# Reshaping a minibinder for a zinc resistance-associated protein

An aspartate stood out on the target, a zinc resistance-associated protein from Spongiibacter, as a negative charge just beyond a low patch of alanines and serines. A 70-residue minibinder lay across this site. Every structure and outcome described here was computed, and none was measured in an experiment.

Target sequence: MLIRSISILFFSTWVLVMPAQAAEALSSASIAALADKLELTSQQREQVNKLIVRYAAKAAELQKESVALRQDMQLQPLPEMTRSTIAAMSQRAGSVAARHTGSILQTQMEFYGLLTPSQQAEYRRLRKAGQEKTGVSAAQ

Starting binder: SEEEVRKTIEKLFEEYREELKAAKDDPKKLLQVELKMNEKVRKIFPDPDDRLMGYQMLHELIQKYLKELQ

Modelled complex:
Amino acid sequence: MLIRSISILFFSTWVLVMPAQAAEALSSASIAALADKLELTSQQREQVNKLIVRYAAKAAELQKESVALRQDMQLQPLPEMTRSTIAAMSQRAGSVAARHTGSILQTQMEFYGLLTPSQQAEYRRLRKAGQEKTGVSAAQ
Amino acid sequence: SEEEVRKTIEKLFEEYREELKAAKDDPKKLLQVELKMNEKVRKIFPDPDDRLMGYQMLHELIQKYLKELQ
Repeated sequence: MLIRSISILFFSTWVLVMPAQAAEALSSASIAALADKLELTSQQREQVNKLIVRYAAKAAELQKESVALRQDMQLQPLPEMTRSTIAAMSQRAGSVAARHTGSILQTQMEFYGLLTPSQQAEYRRLRKAGQEKTGVSAAQ
Repeated sequence: SEEEVRKTIEKLFEEYREELKAAKDDPKKLLQVELKMNEKVRKIFPDPDDRLMGYQMLHELIQKYLKELQ
């Protein structure tokens, strides 16, 4: 399937995926384009850049944890598998997912908080427009 | 024009080629270099359509180069 034209807004188009895939979907080009559309000041751009770099670092950290968990699951001897082993590996997987979601939401909240009321209104309009192209209704 | 934007973006890419290579294994540093390059694109092109085209062309060049380094 060729999906080229989805306007990927920073917050409305993040897919529930592994941390590395989410970080790759967040391109520097789409961030620059959004900053231009919102007419961010130089100071706002510096703050956004810091947020994005922090998120990228966290996503990379969480991706390493996902790989390590996957390797541990592949190496777990089945005869030694217990309910306790299953619970521990399940909690590790859940912890990675929860921390990634928290990082995304924190980044989104801080990004939105950097915007003026006028910029916030324009950002909401862009989110709604992007979601209409993907068929997802946005909560206003 | 598209060709003028492309030539400018290729020149900008060449100015940062070694910095990108040095950052290729550090996602944080790599993103920082890309953000710096995009700021240059913004300053070079006052026309919004040229900027959008430039950001995308630059992204494609960087991704192609990083893939070649693997």

The binder met the target with two helices. Helix 2 ran along the target's R45, N49, I52, V53 and A60 and also reached its S28 and A32. Helix 3 covered the target's S27, A29, A32, A33 and that aspartate, D36.

A script made each design by swapping binder residues in the template, meaning the best design so far. The starting binder was the first template.

## 1. L31→I/Y55→A/H59→I

Binder L31 in helix 2 rested on target I52 and V53. In helix 3, Y55 covered target A29, A32 and A33 and hydrogen-bonded to D36, while H59 lay against target S27 and A29. With all three swapped, predicted affinity was far lower, and the template stayed. No reliable pose emerged. Losing the broad tyrosine ring was a plausible cause, but this design could not separate the swaps.

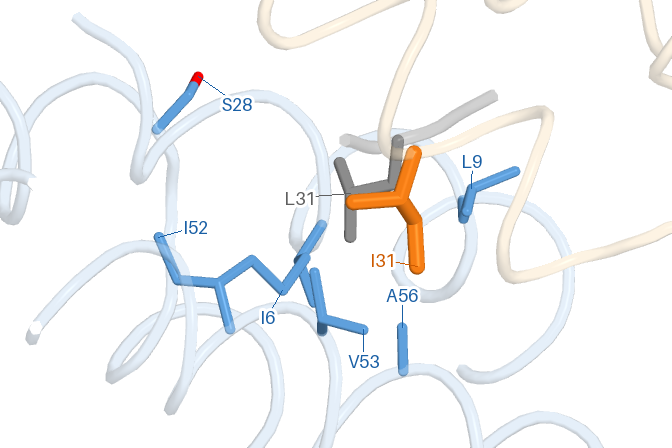
L31→I near target I52, V53 and A56, with the old side chain gray, the new one orange and target residues blue. Only one of the repeated predictions is pictured each time, with dashes for its possible hydrogen bonds; the discussion ignores those that don't recur across predictions.

## 2. L35→S/N38→L/H59→Q

In helix 2, binder L35 touched target N49, and N38 hydrogen-bonded to the side chain and backbone of target S28. Binder H59 sat on target S27 and A29. The design scored below the template and was dropped.

Serine only grazed target N49, and leucine met target S28 without hydrogen bonds. Glutamine bonded to target S27 and the A29 backbone, apparently too little to offset the losses, which included binder P27's contact with target A60.

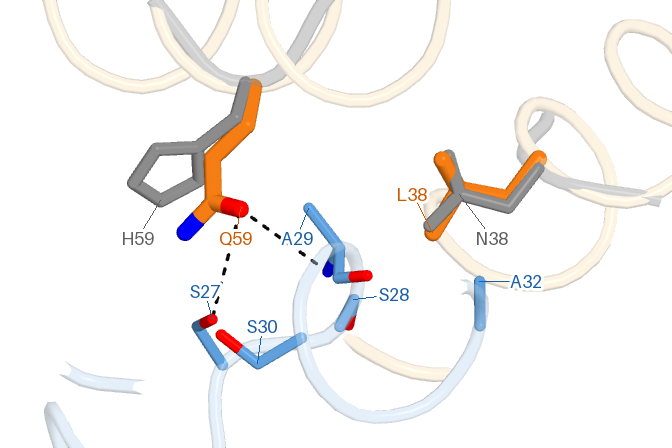
N38→L and H59→Q beside target S27, S28, A29 and A32.

## 3. R42→H/R51→V/Q56→L

Binder R42 in helix 2 pressed against target R45, another positive charge. In helix 3, R51 and Q56 brushed target D36 and A29, respectively. These swaps were predicted to impair binding severely and were discarded. The binder could not be placed with confidence, so no new contacts were available to explain the drop.

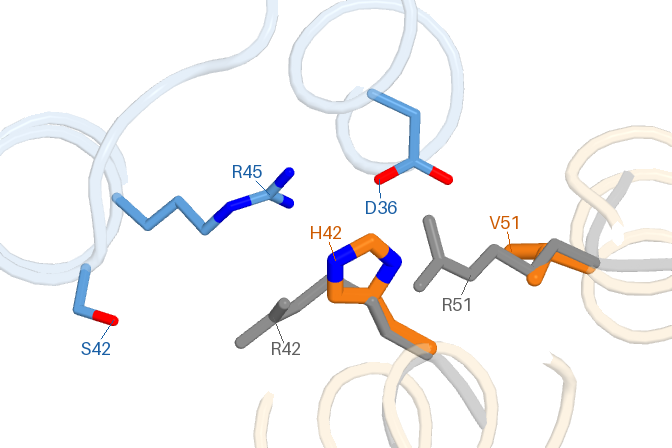
R42→H and R51→V, laid onto the earlier design's pose, near target D36, S42 and R45.

## 4. Y55→L

Binder Y55 spanned target A29, A32 and A33 and hydrogen-bonded to D36. With leucine there, predicted affinity decreased sharply, and the template kept its tyrosine. The pose was again uncertain. Leucine is hydrophobic but has neither a flat ring to cover the alanines nor a hydroxyl for the aspartate, and one or both probably mattered.

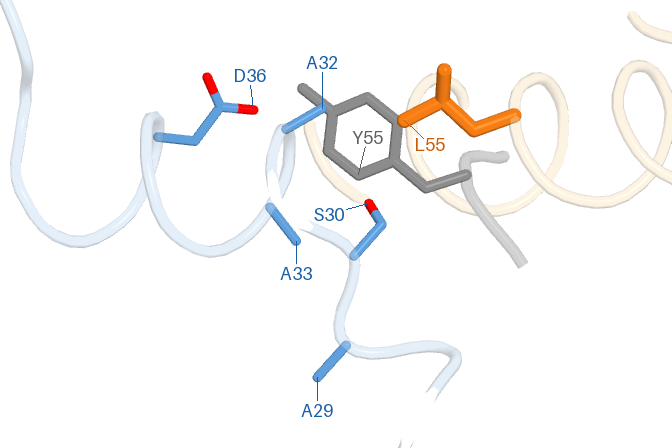
Y55→L facing target A29, A32, A33 and D36.

## 5. P27→W/E34→Q/L35→N

Along helix 2, binder P27 touched target A60, E34 hydrogen-bonded to target S28, and L35 leaned on target N49. The design scored far below the template and was set aside.

Tryptophan landed on target A56 and A57, glutamine touched target S28 without the hydrogen bond, and asparagine made only faint contacts. The binder shifted, and its L31 left target I52 and V53. The bulky tryptophan may have displaced the helix, though no swap was isolated.

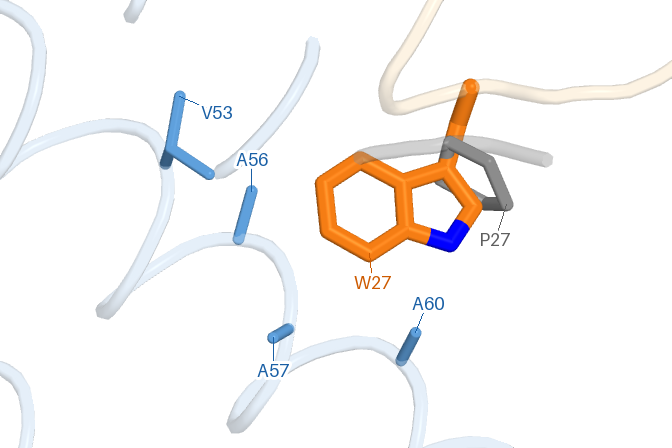
P27→W beside target V53, A56, A57 and A60.

## 6. P48→R

Binder P48 in helix 3 had no lasting contact with the target. Predicted affinity was essentially unchanged with arginine, so the template stayed. The longer side chain reached target K37, but any benefit from touching it may have been offset by their shared positive charge.

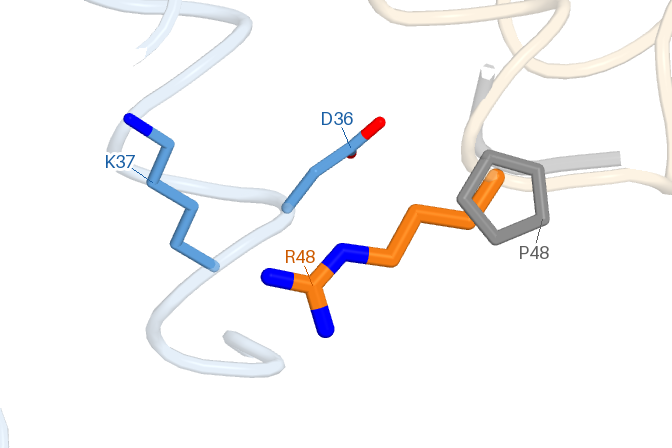
P48→R near target D36 and K37.

## 7. K28→A/P48→R/H59→F

Binder K28 in helix 2 lay on target V53, P48 had no steady partner, and H59 covered target S27 and A29. Predicted affinity increased, and this design became the template with all three swaps.

Alanine settled against target A57, arginine reached target K37, and phenylalanine kept histidine's partners. Binder E34 gained packing against target S28, while binder N38 lost its bond to that serine's side chain. Since P48→R alone had been neutral, the smaller alanine or the more hydrophobic ring probably helped, perhaps in combination.

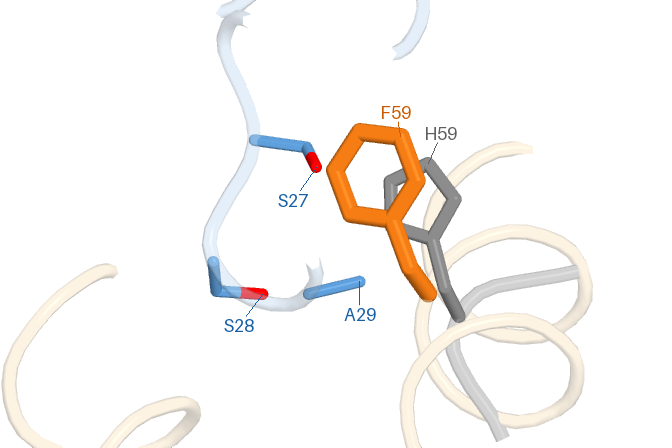
H59→F over target S27, S28 and A29.

## 8. K67→Q

Binder K67, near the end of helix 3, made no consistent target contact. The design scored about level with the template and was not carried forward. Although the pose moved, glutamine found no partner either, suggesting that this charge mattered little.

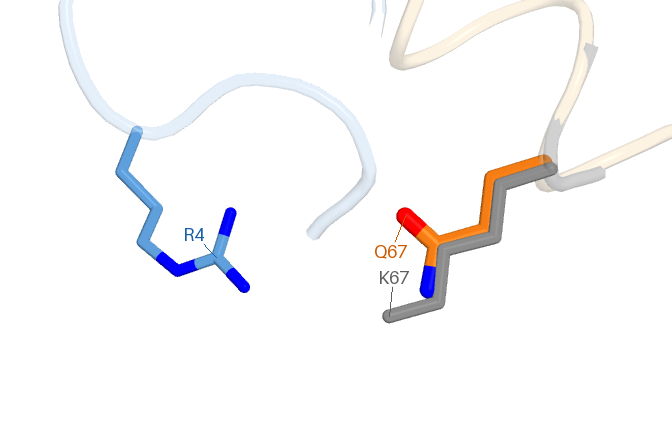
K67→Q shown with target R4.

## 9. L66→G

Binder L66, also in helix 3, likewise lacked a steady target partner. Predicted affinity was lower with glycine, so leucine stayed. Glycine made no stable contact either, leaving the result unexplained by the interface. Its flexibility and missing side chain may have loosened the binder's own fold.

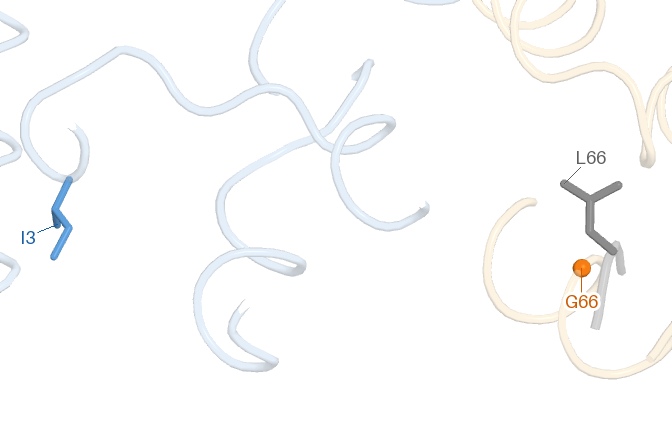
L66→G shown with target I3.

## 10. E34→T

Binder E34 both rested against target S28 and hydrogen-bonded to it. Threonine was predicted to impair binding greatly and was rejected. It scarcely reached the serine. Threonine can form hydrogen bonds, but it was probably too short to make this one, and its branched shape also suits helices less well.

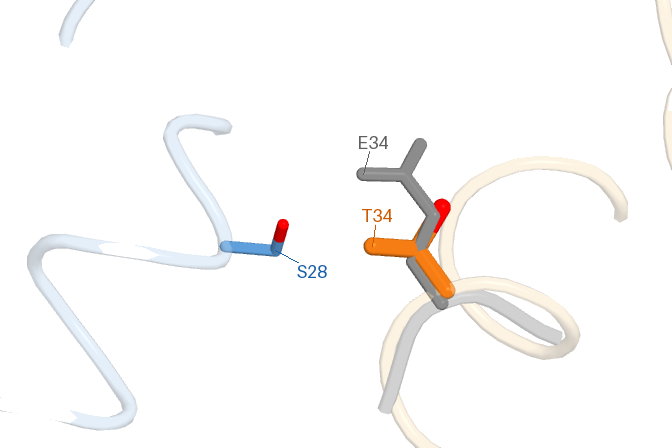
E34→T next to target S28.

## 11. E34→K/F59→K/Q63→E

Binder E34 bonded to target S28, F59 lay over target S27 and A29, and Q63 in helix 3 had no regular contact. Predicted affinity decreased, leaving the template in place.

Both lysines kept the old neighbors, but position 34 lost its hydrogen bond, and the new glutamate found no partner. Binder N38 regained its bond to the target S28 side chain. Trading a hydrogen-bond acceptor and an aromatic ring for flexible positive charges likely cost more than that recovered.

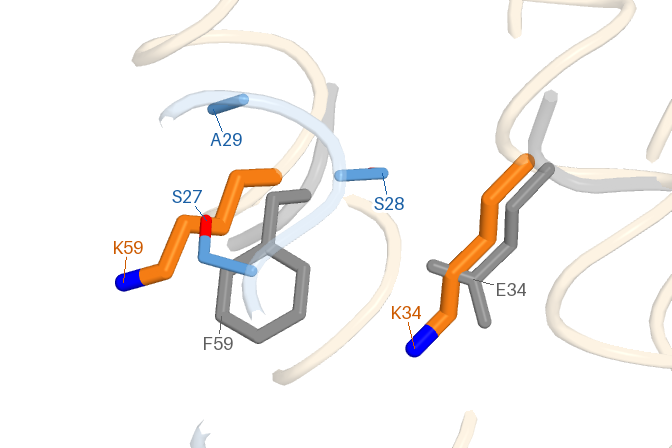
F59→K and E34→K around target S27, S28 and A29.

## 12. L35→N

Binder L35 held a hydrophobic side chain against the polar amide of target N49. With asparagine, predicted affinity was higher, and the design became the template.

Asparagine touched the same residue, so the contacts alone did not explain the gain. One amide may simply have been a better neighbor for another. The same swap had been part of design 5, which showed how a group result can hide a useful change.

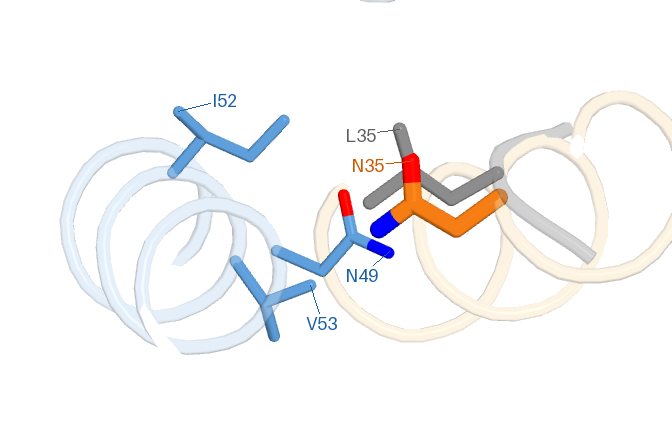
L35→N near target N49, I52 and V53.

## 13. A28→M

Binder A28 sat against target A57. The methionine design scored far below the template, and alanine was retained.

Methionine spread over target V53, A56 and A57, and new contacts formed with target S28 and D36 elsewhere. However, binder P27, L31 and Q32 lost their contacts with target A60, I52 and V53, respectively. The larger side chain seemed to act as a wedge, gaining contact at its neighbors' expense.

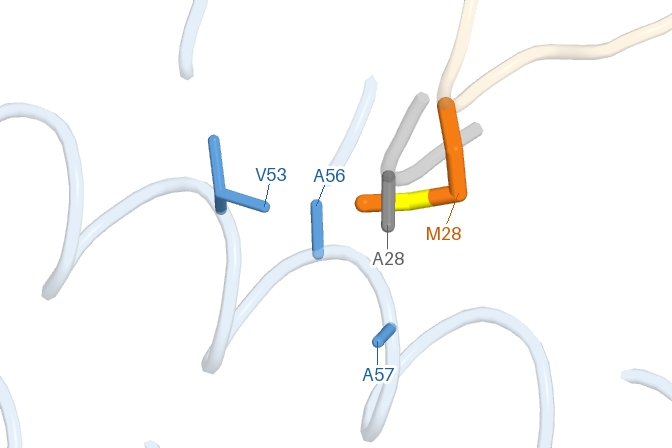
A28→M against target V53, A56 and A57.

## 14. A28→E/N38→F/F59→K

Binder A28 touched target A57, N38 met target A32 and bonded to the S28 backbone, and F59 covered target S27 and A29. Predicted affinity decreased steeply, and none of the swaps was kept.

Glutamate moved onto target V53, phenylalanine covered target S28, A29 and A32 without the hydrogen bond, and lysine formed a salt bridge with target E24. Despite other new contacts, binder Y55 lost target A29 and binder E34 stopped packing against target S28. Extra bulk at positions 28 and 38 may have disturbed the fit.

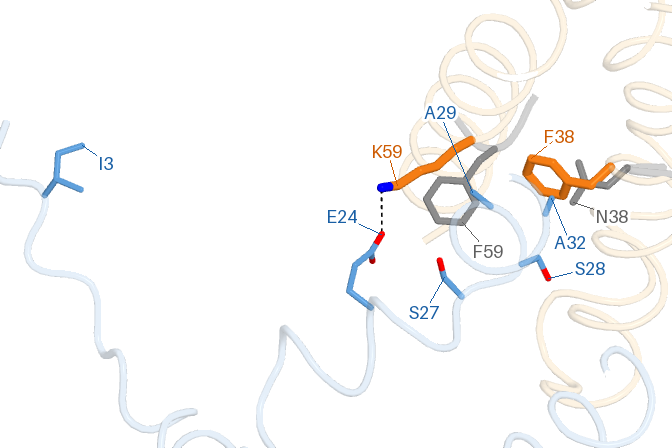
N38→F and F59→K among target E24, S27, S28, A29 and A32.

## 15. R42→Y

Binder R42 still lay against the like-charged target R45. Tyrosine was predicted to improve binding, and this design became the template.

The ring touched both R45 and D36 on the target. Binder E39 gained a salt bridge with target R45 and a hydrogen bond to target N49, whose backbone now bonded to binder N35. Removing the repulsion while keeping a large side chain probably let helix 2 settle into this polar network.

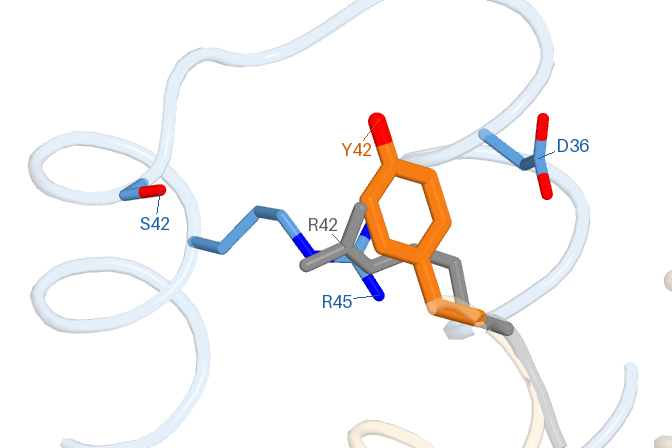
R42→Y beside target D36, S42 and R45.

## 16. N35→A

Binder N35 lay against target N49 and hydrogen-bonded to its backbone. The alanine design scored below the template and was dropped. Alanine still touched that residue but lost the bond, and binder P27, A28 and L31 came away from target A60, A57 and V53, respectively. Asparagine seemed to help seat that whole stretch of helix 2.

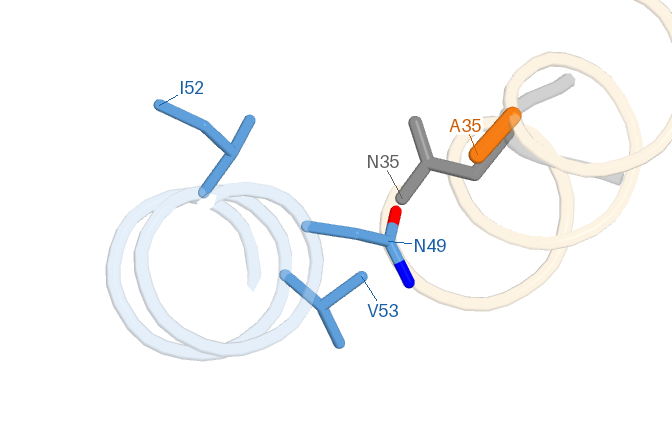
N35→A near target N49, I52 and V53.

## 17. N35→E

The same binder asparagine, bonded to the backbone of target N49, was swapped for glutamate. Predicted affinity was much lower, and the template stood.

Glutamate touched target N49 without the bond. Binder P27 and A28 lost their contacts, and binder E39 lost its salt bridge with target R45. Longer, negatively charged and unable to donate a side-chain hydrogen bond, glutamate probably fitted poorly and may have repelled binder E39 one turn away.

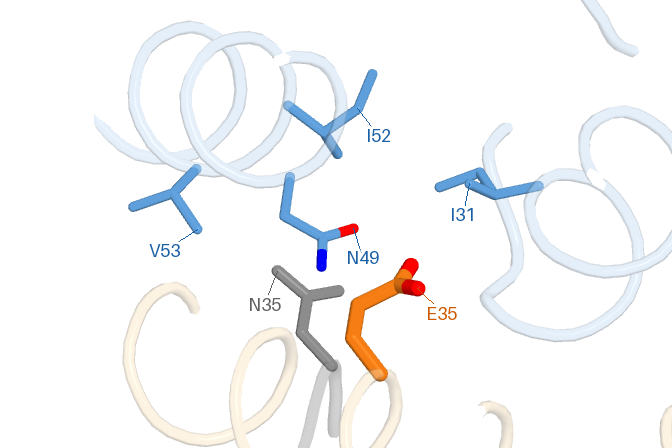
N35→E with target I31, N49, I52 and V53.

## What this target wants from a binder

Design 15 was the best overall. It carried K28→A/L35→N/R42→Y/P48→R/H59→F, had a confidently modelled interface, and scored far above the starting binder.

Final binder: SEEEVRKTIEKLFEEYREELKAAKDDPAKLLQVENKMNEKVYKIFPDRDDRLMGYQMLFELIQKYLKELQ

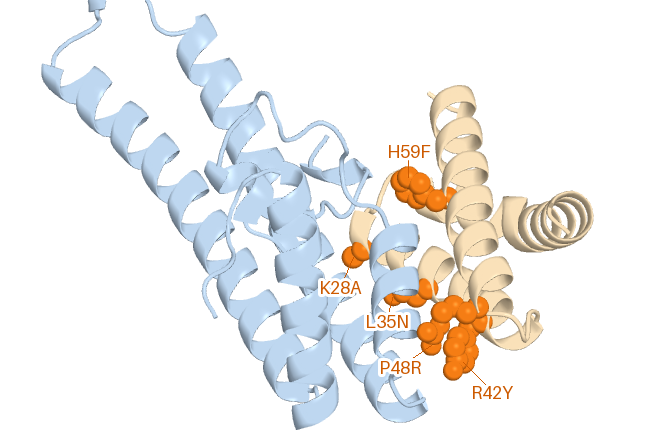
The final complex, with the target pale blue, the binder pale orange and side chains that differ from the start as orange spheres.

On helix 3, the predictions favored aromatic rings over the target's small side chains. Binder Y55 had the clearest support, covering the alanine patch and bonding to target D36. Binder F59 lay over target S27 and A29, although it was never tested alone. In the final model, binder R48 and R51 both formed salt bridges with target D36, R48 also paired with target E39, and binder L52 rested on target A33 and K37.

On helix 2, they favored a small residue at position 28, leaving room for binder P27, L31 and Q32 to lie along the target's nonpolar stretch from I52 to A60. The middle of the helix called for well-matched polar groups: glutamate at 34 to reach target S28, and asparagine at 35 for target N49. Opposite target R45, they preferred a neutral tyrosine at 42, with binder E39 supplying the complementary charge.

The predictions argued against replacing the ring at binder position 55 with an aliphatic side chain, adding bulk at 28, shortening 34, placing a negative charge at 35, keeping arginine at 42, or putting glycine at 66. Extra contacts at one position were a poor guide when neighboring residues lost theirs.